Shaping a minibinder against a Tenacibaculum lipocalin-like protein

The target is a lipocalin-like domain-containing protein from Tenacibaculum, possibly just one domain of it. Its site combines strands, loops and a helical stretch, with hydrophobic side chains bordered by polar and acidic ones.

Target sequence: MKKLKTLGVLLICLIVNISCSDNDSNVELSDKQNLTKKTWTFDKFKFLDSSNNNGKYTSEDFQNKVNTLYNSLTMEFNDSGKGTLKSNSSQLIKNFTWKLTDNKLEMTLPNPNEATDDVVTYNITINNSQLALTMTEELVIFINGDELNVRGLQYYK

Starting binder, 64 residues with three helices: MFKVDGLSAYDPVLVIQFIKDVNAAKTEEELEEVLERYRRVFLRLGGSEKEFEEIKKTVIAERN

Predicted complex (target, then binder):
């Protein structure tokens, strides 16, 4: 059994129920440990806003477009602070470095031809089965040739 | 599978879209429209012309 952190009330309740002798399945991991333990596969995108949509496209239109773009995308986060993003559908592999501070994930993509690296920042929520990245910046996407900015949540499983 | 090491760190979705739109272009005119569209966005987001040309070369080389 992994130790419980600091919630004494929950620990007391668990002690009272020790006669159940279970199991093993109550491991709580830190956010960093959850992030690095598995390969994360894109699940779905939830639309939040668009600065330039002007009522033309629905939230479903944005979600369908981003879901199509991210189909089969995976991310892996290494304990060393390195990571790999892969898109099998577009045959893209991209390496990055990362830093997690509380719930802020900074992903740095090296730029050998420029003076500064590009940093993408997310706010994360994570457990052993779901990673949710809340975007802090808009993406640029194209729907029917229209250039659109979109922000949302990216869910990974 | 090709690697895109040494290319701009711009949002991977922009690069993924660029790859998909290049592969979907059916004529040289369509291809040129796609290339110019993404060049403008890439530069507006702070990329260099040199960096875009390297991404473009990689994406075209892996086309088909």
């Amino acid at each position: 059994m992994k130790k419980l952190k600091t919630l004494g009330v929950l620990l007391i309740c668990l002690i009272v129920n020790i006669s159940c002798s279970d199991n093993d399945s109550n491991v709580e991991l830190s956010d960093k440990q959850n992030l690095t333990k598995k390969t994360w596969t894109f699940d779905k995108f939830k639309f939040l806003d668009s600065s330039n949509n002007n009522g033309k496209y629905t939230s479903e239109d944005f979600q369908n477009k981003v879901n199509t773009l991210y189909n089969s995308l995976t991310m892996e986060f290494n304990d060393s602070g390195k990571g790999t993003l892969k898109s099998n559908s577009s045959q893209l592999i991209k390496n990055f470095t990362w830093k997690l501070t509380d719930n802020k994930l900074e992903m740095t993509l090296p730029n050998p031809n420029e003076a500064t690296d590009d940093v993408v920042t997310y706010n994360i929520t994570i457990n052993n089965s779901q990673l949710a990245l809340t975007m802090t910046e808009e993406l640029v996407i194209f729907i029917n040739g229209d250039e659109l900015n979109v922000r949302g949540l990216q869910y990974y499983k | 599978m090709f690697k895109v090491d040494g290319l701009s760190a711009y949002d991977p979705v922009l690069v993924i879209q660029f790859i998909k739109d290049v592969n979907a272009a059916k004529t040289e005119e369509e291809l040129e429209e796609v290339l110019e569209r993404y060049r403008r966005v890439f530069l507006r987001l702070g990329g260099s012309e040199k960096e875009f040309e390297e991404i473009k070369k990689t994406v075209i080389a892996e086309r088909n």

All structures and binding outcomes here are computed, with no experiment behind them. Each mutant is made from, and compared with, the best design so far, called the working design. Substitutions are in the binder; the partners they touch belong to the target.

We begin with Val15Trp + Gln17Phe + Ser48His. In helix 1, Val15 grazes Leu92, while Gln17 lies against Leu69 and Ile141 and hydrogen-bonds to the backbone of Val140 and Phe142. Loop residue Ser48 brushes Glu114. The mutant is expected to fall far short of the working design in binding. No reliable pose emerges, perhaps because phenylalanine cannot replace glutamine's hydrogen bonds.

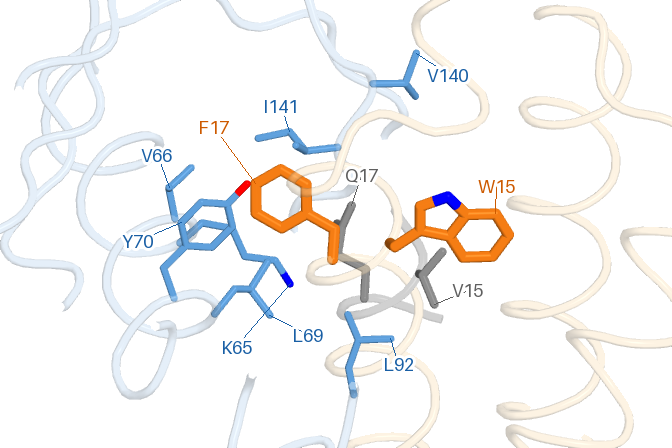
Gln17Phe and Val15Trp near target Leu69, Leu92 and Ile141, with old side chains gray, new ones orange and target residues blue. Dashes in these pictures mark polar contacts in a single prediction; a bond that most other predictions lack is treated as absent in the text.

In Gly6Ala + Leu14Val + Glu54Leu, loop Gly6 and helical Leu14 lightly touch Pro112 and Val140 respectively, and Glu54 in helix 3 hydrogen-bonds to Asn113. The model expects binding to fall sharply. Placement becomes uncertain, which such modest contacts hardly explain.

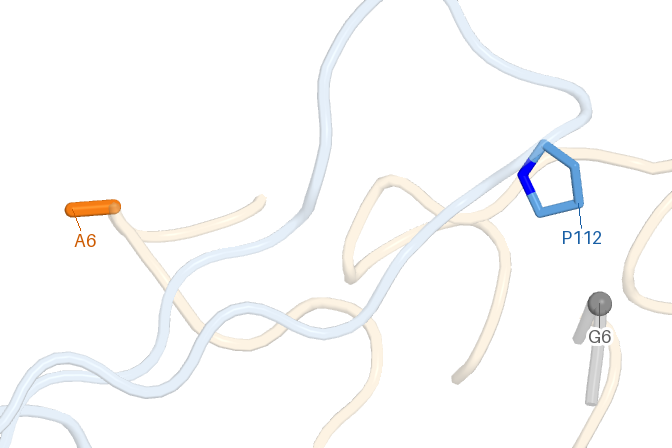
Gly6Ala beside target Pro112, overlaid on the earlier pose.

Phe2Arg + Ile19Lys changes an N-terminal loop residue resting on Gln91 and a helix 1 residue resting on Ser90 and Leu92. Predicted binding is about steady, so neither is kept. The binder shifts, with Arg2 hydrogen-bonding to Thr116 and Lys19 to the backbone of Ser90 and Gln91. Polar contacts may offset lost packing.

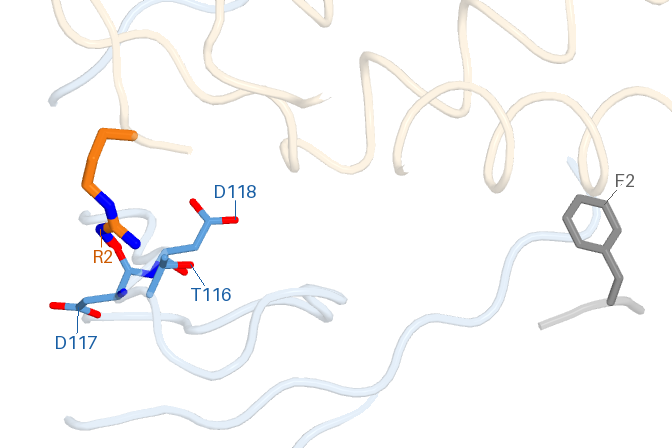
Phe2Arg near target Thr116 and Asp118, with the old binder overlaid on the new pose.

Gln17Ile + Ile19Glu replaces the glutamine bonded to the target's backbone and the isoleucine against Ser90 and Leu92. This variant is expected to bind less well, and has no dependable pose. Neither new side chain can donate a hydrogen bond to a backbone carbonyl, a possible cause.

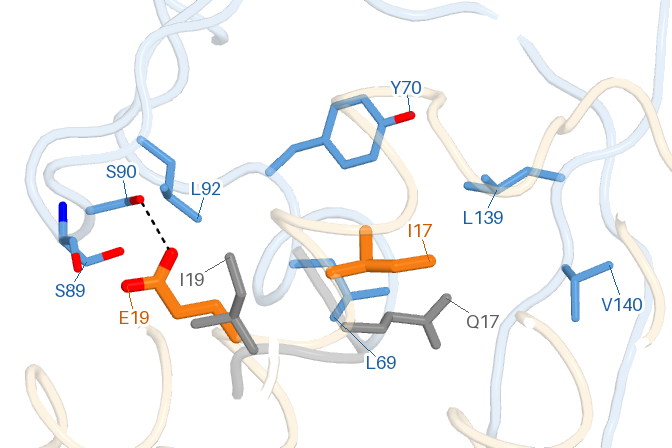
Gln17Ile and Ile19Glu near target Leu69, Ser90, Leu92 and Val140.

Consider Phe2Tyr + Ile16Val + Lys20Leu. Phe2 touches Gln91; in helix 1, Ile16 touches Ser87 and Leu92, and Lys20 lies on Leu69 and hydrogen-bonds to Ser89. The model expects binding to rise, and this becomes the working design. Tyr2 lies along target residues 90 to 92, pairing backbones with Gln91 and Ile93. Val16 meets Ser90 and Leu92, and Leu20 meets Ser90. The strand-like pairing plausibly helps, though the three share the credit.

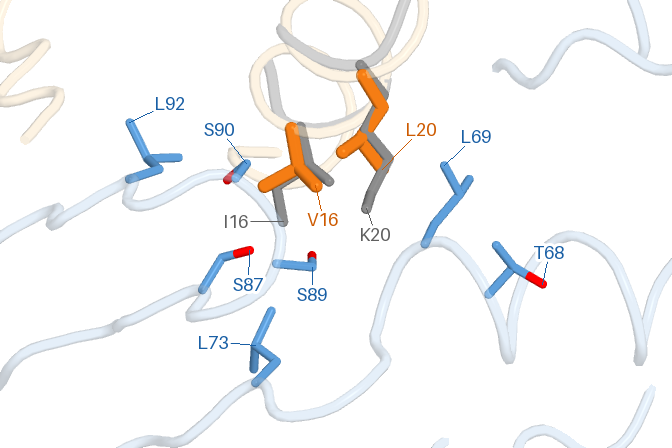
Ile16Val and Lys20Leu near target Leu69, Ser89, Ser90 and Leu92.

In Val4Ile + Asp11Met, loop Val4 contacts Leu92 and makes a backbone hydrogen bond to Lys94, while Asp11 in helix 1 touches Leu139. The computed verdict is worsened binding. The binder moves, neither new residue finds a stable partner, and Tyr2 loses its pairing with Gln91, suggesting a disturbed N-terminal fit.

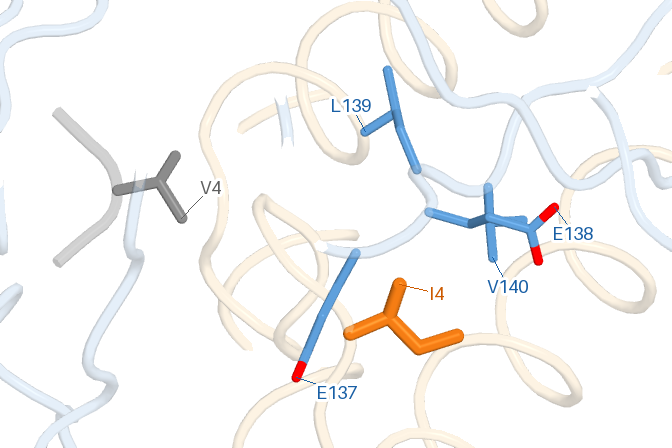
Val4Ile near target Glu138 and Val140, with the old binder overlaid on the new pose.

Leu20Val + Val41Glu + Glu51Asp alters contacts with Ser90, with Val140 and Phe142, and with Asn113, respectively. The mutant is expected to trail the working design badly, and cannot be placed with confidence. Glu41 would bring a charge from helix 2 onto a hydrophobic patch, a likely penalty.

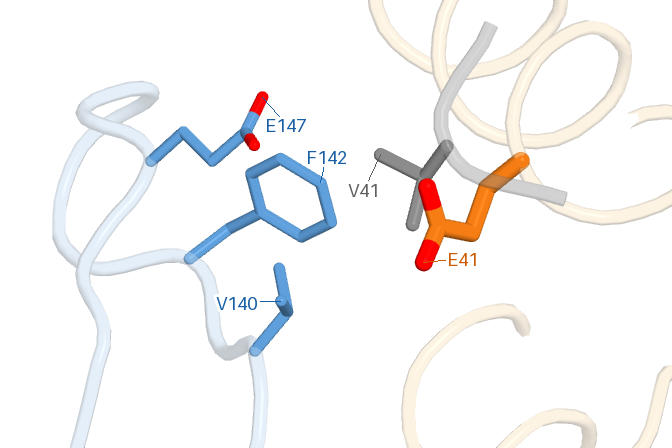
Val41Glu near target Val140, Phe142 and Glu147.

Tyr2Lys + Gln17Met + Lys26Thr replaces the tyrosine along Ser90 to Leu92, the backbone-bonding glutamine, and a loop lysine with no lasting partner. Predicted binding drops steeply, leaving no trustworthy pose. Methionine approximates glutamine's length but lacks its amide, which may matter.

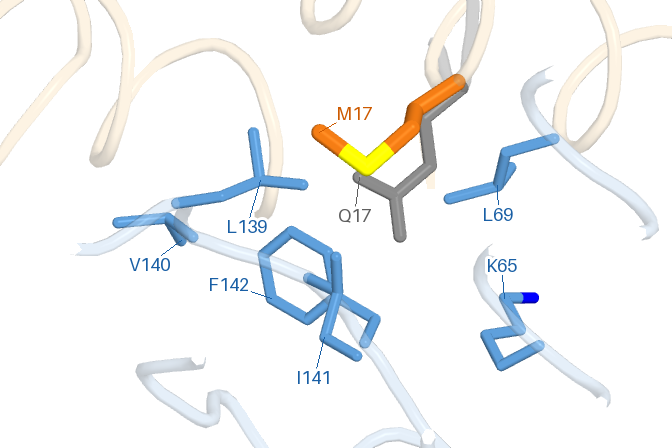
Gln17Met near target Leu69, Val140, Ile141 and Phe142.

In Val16Thr + Glu51Thr, the valine sits against Ser90 and Leu92, and the helix 3 glutamate against Asn113. Modelled binding is roughly unchanged, and the working design stays. Thr16 hydrogen-bonds to Ser90 and Thr51 to Glu114. Threonine keeps valine's branched shape, and its hydroxyl may compensate for losing Leu92.

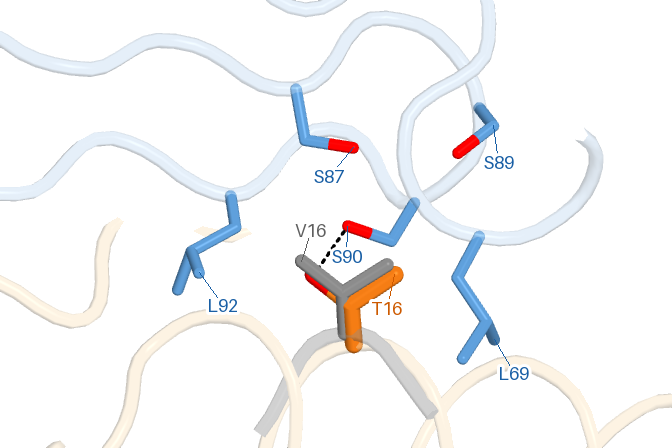
Val16Thr near target Ser89, Ser90 and Leu92.

Val4Asp + Val16Leu + Arg37Asp changes both valines that touch Leu92, and a helix 2 arginine lying on Phe142. The variant is expected to bind far less well, with no convincing pose. Two carboxylates facing hydrophobic partners are plausible culprits, so leucine's effect stays unknown.

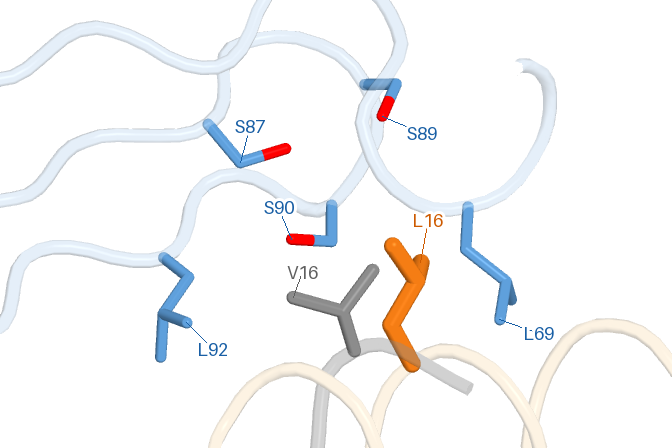
Val16Leu near target Leu69, Ser90 and Leu92.

In Pro12Thr + Arg37Met, the helix 1 proline nestles against Leu85 and Leu109, and the arginine covers Phe142. The model expects a large fall in binding and finds no settled arrangement. Proline's rigid ring may suit those leucines, or the aromatic ring may prefer a cationic neighbour.

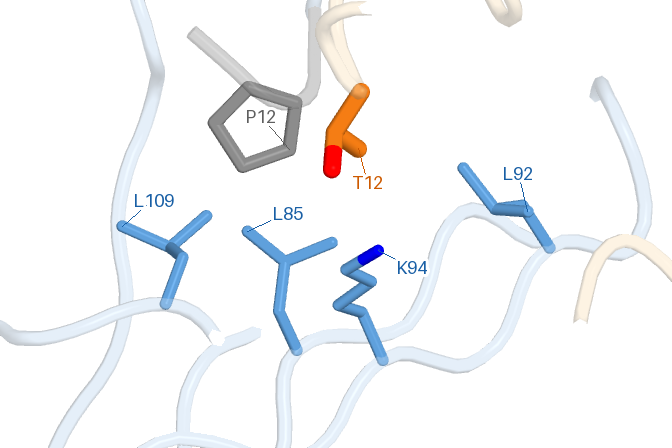
Pro12Thr near target Leu85, Leu92 and Leu109.

Tyr2Met + Arg44His replaces the tyrosine beside Gln91 and a helix 2 arginine salt-bridged to Glu147. The predicted verdict is much worsened binding, and the pose is unresolved. Histidine, shorter and mostly neutral, probably cannot maintain that bridge.

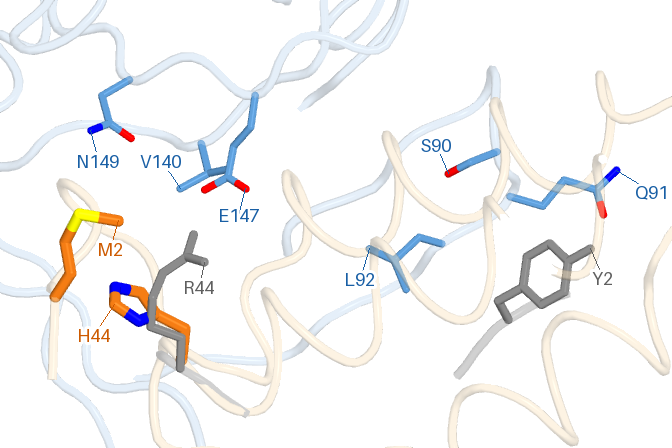
Tyr2Met and Arg44His near target Gln91 and Glu147, overlaid on the earlier pose.

Leu14Met + Leu20Thr changes two helix 1 leucines, one skimming Leu139 and Val140, the other touching Ser90. The mutant is expected to fall well below the working design in binding, and its position is uncertain. Threonine, like valine earlier, is β-branched and may weaken the helix at position 20.

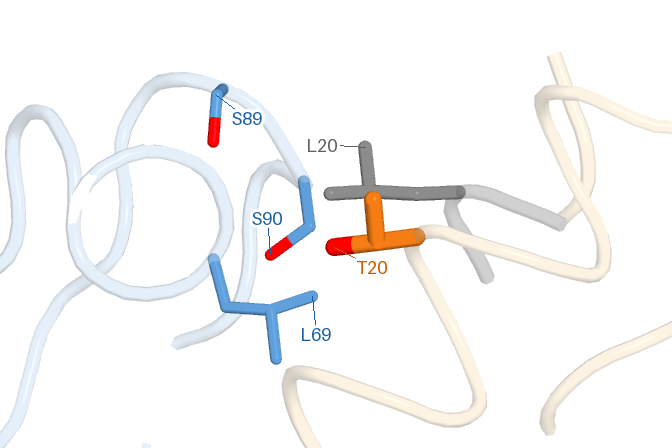
Leu20Thr near target Leu69, Ser89 and Ser90.

In Tyr2Arg + Tyr10Gly + Arg37Leu, Tyr2 adjoins Gln91 and Arg37 adjoins Phe142, while Tyr10 in helix 1 covers Glu137 and Glu138 and hydrogen-bonds to the latter's backbone. The model expects binding to fall heavily and offers no reliable pose. Glycine removes a whole ring and likely loosens the helix.

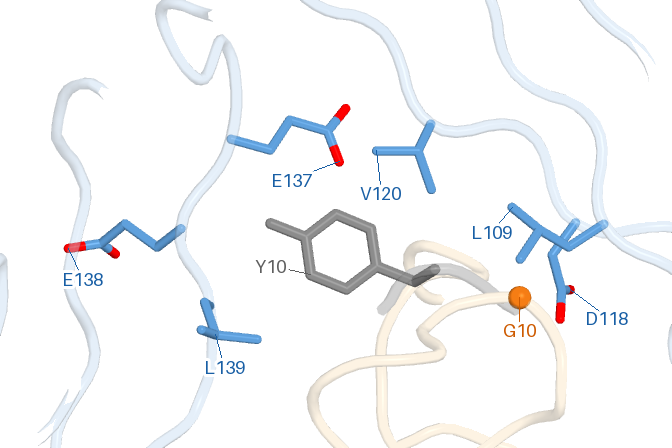
Tyr10Gly near target Glu137, Glu138 and Leu139.

Asp11Leu + Ile19Lys changes the aspartate against Leu139 and the isoleucine against Ser90 and Leu92. The computed verdict is improved binding, and both are carried forward. The binder repositions: Leu11 meets Leu92, Lys19 hydrogen-bonds to the backbone of Ser89, and binder Ser8 bonds to Pro110 and Asp118. Tyr2 leaves Gln91, and binder Asp5 approaches Glu137. Pairing leucine with leucine probably helps, though the earlier Met11 mutant shows that hydrophobicity is no guarantee.

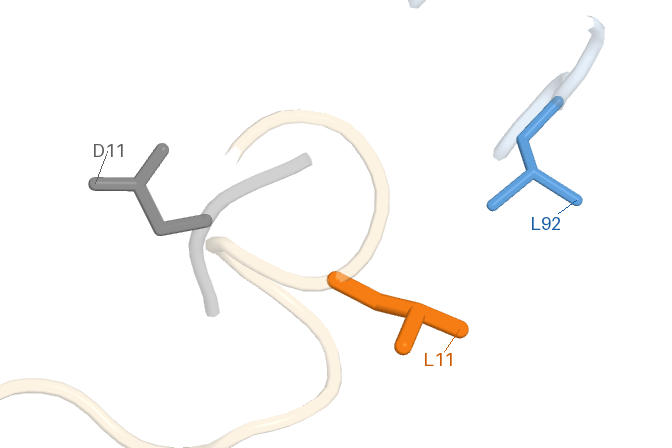
Asp11Leu beside target Leu92, with the old binder overlaid on the new pose.

Tyr2Arg + Asp5Ile changes the N-terminal loop, where Tyr2 now touches Glu137, Glu138 and Arg151, and Asp5 sits against the like-charged Glu137. The variant is expected to surpass the working design in binding, and replaces it. Arg2 rests on Glu138, while Ile5 contacts Val120, Glu137 and Glu138 and pairs with the Glu138 backbone. Exchanging repulsion for packing is the likely benefit, though neither substitution is tested alone.

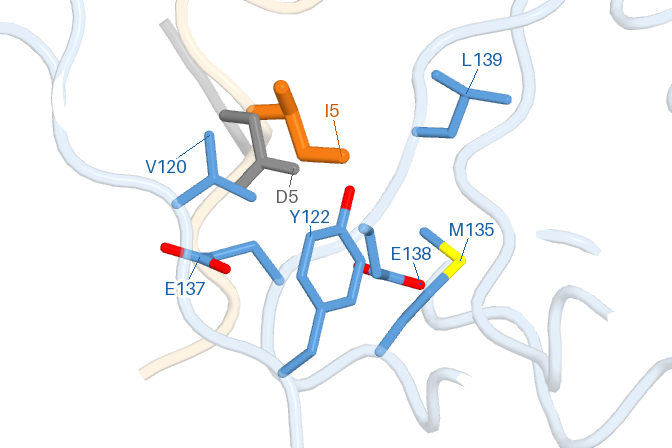
Asp5Ile near target Val120, Glu137 and Glu138.

In Arg2Tyr + Leu11Asp, the arginine rests on Glu138 and the leucine on Leu92. The model expects binding to fall markedly. Tyr2 spreads over Thr136 to Glu138 and hydrogen-bonds to Arg151, but Asp11 only grazes Lys94, and binder Ala9 loses Leu109. Lost hydrophobic packing seems to outweigh the tyrosine's broader reach.

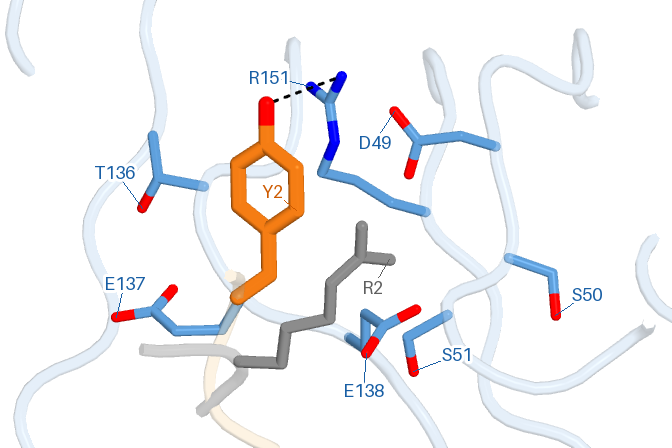
Arg2Tyr near target Thr136, Glu137, Glu138 and Arg151.

Arg37Lys + Glu51Gln changes the arginine on Phe142 and the glutamate hydrogen-bonded to Asn113. Predicted binding holds about level, so neither is adopted. Both contacts survive, presumably because lysine remains long and cationic and glutamine can still hydrogen-bond.

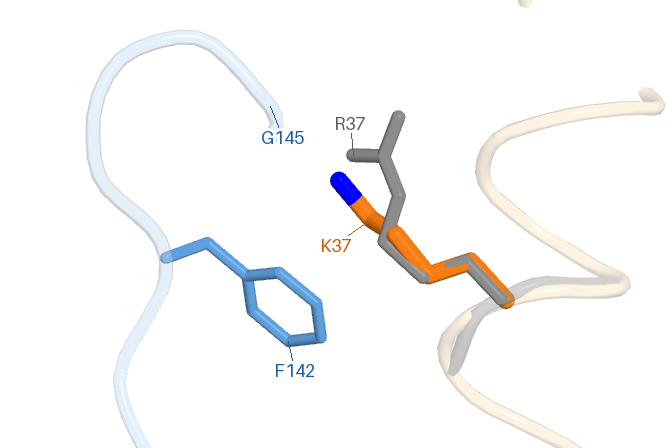
Arg37Lys near target Phe142 and Gly145.

The best design overall carries Phe2Arg + Asp5Ile + Asp11Leu + Ile16Val + Ile19Lys + Lys20Leu. It is predicted to bind far better than the start, with a confidently modelled interface.

Final sequence: MRKVIGLSAYLPVLVVQFKLDVNAAKTEEELEEVLERYRRVFLRLGGSEKEFEEIKKTVIAERN

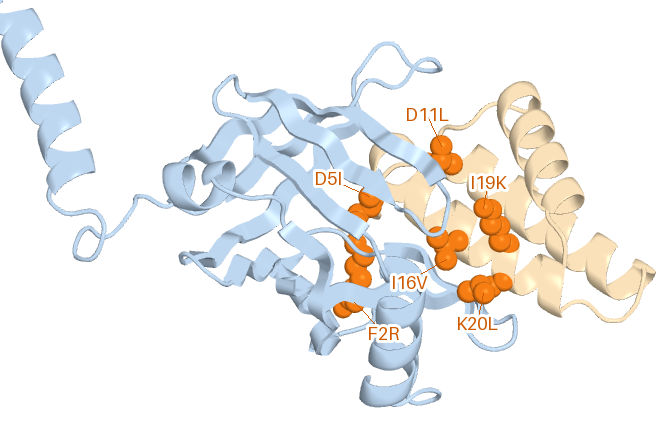
The final complex, with the target pale blue, the binder pale orange and side chains that differ from the start as orange spheres.

Because substitutions always come in groups, the preferences at single positions are inferences. The predictions favor an N-terminal loop paired with the backbone of target Glu138, and a hydrophobic side chain at binder position 5 reaching target Val120. On helix 1 they favor Ser8 bonding to target Asp118, Tyr10 against target Leu139 and Val140, Leu11 and Pro12 against target Leu92, a compact valine or threonine at 16, and a Gln17 amide bonding to the target's Phe142 backbone. On helix 2 they favor arginine or lysine at 37 and a nonpolar Val41 around target Phe142, with Arg44 bridging to target Glu147. Binder position 51 accepts several polar residues, and the best choice at 2 appears to depend on pose.

The predictions argue against acids facing the target's Glu137, Leu92 or Phe142, nonpolar replacements for binder Gln17, glycine at binder position 10, and short β-branched residues at 20.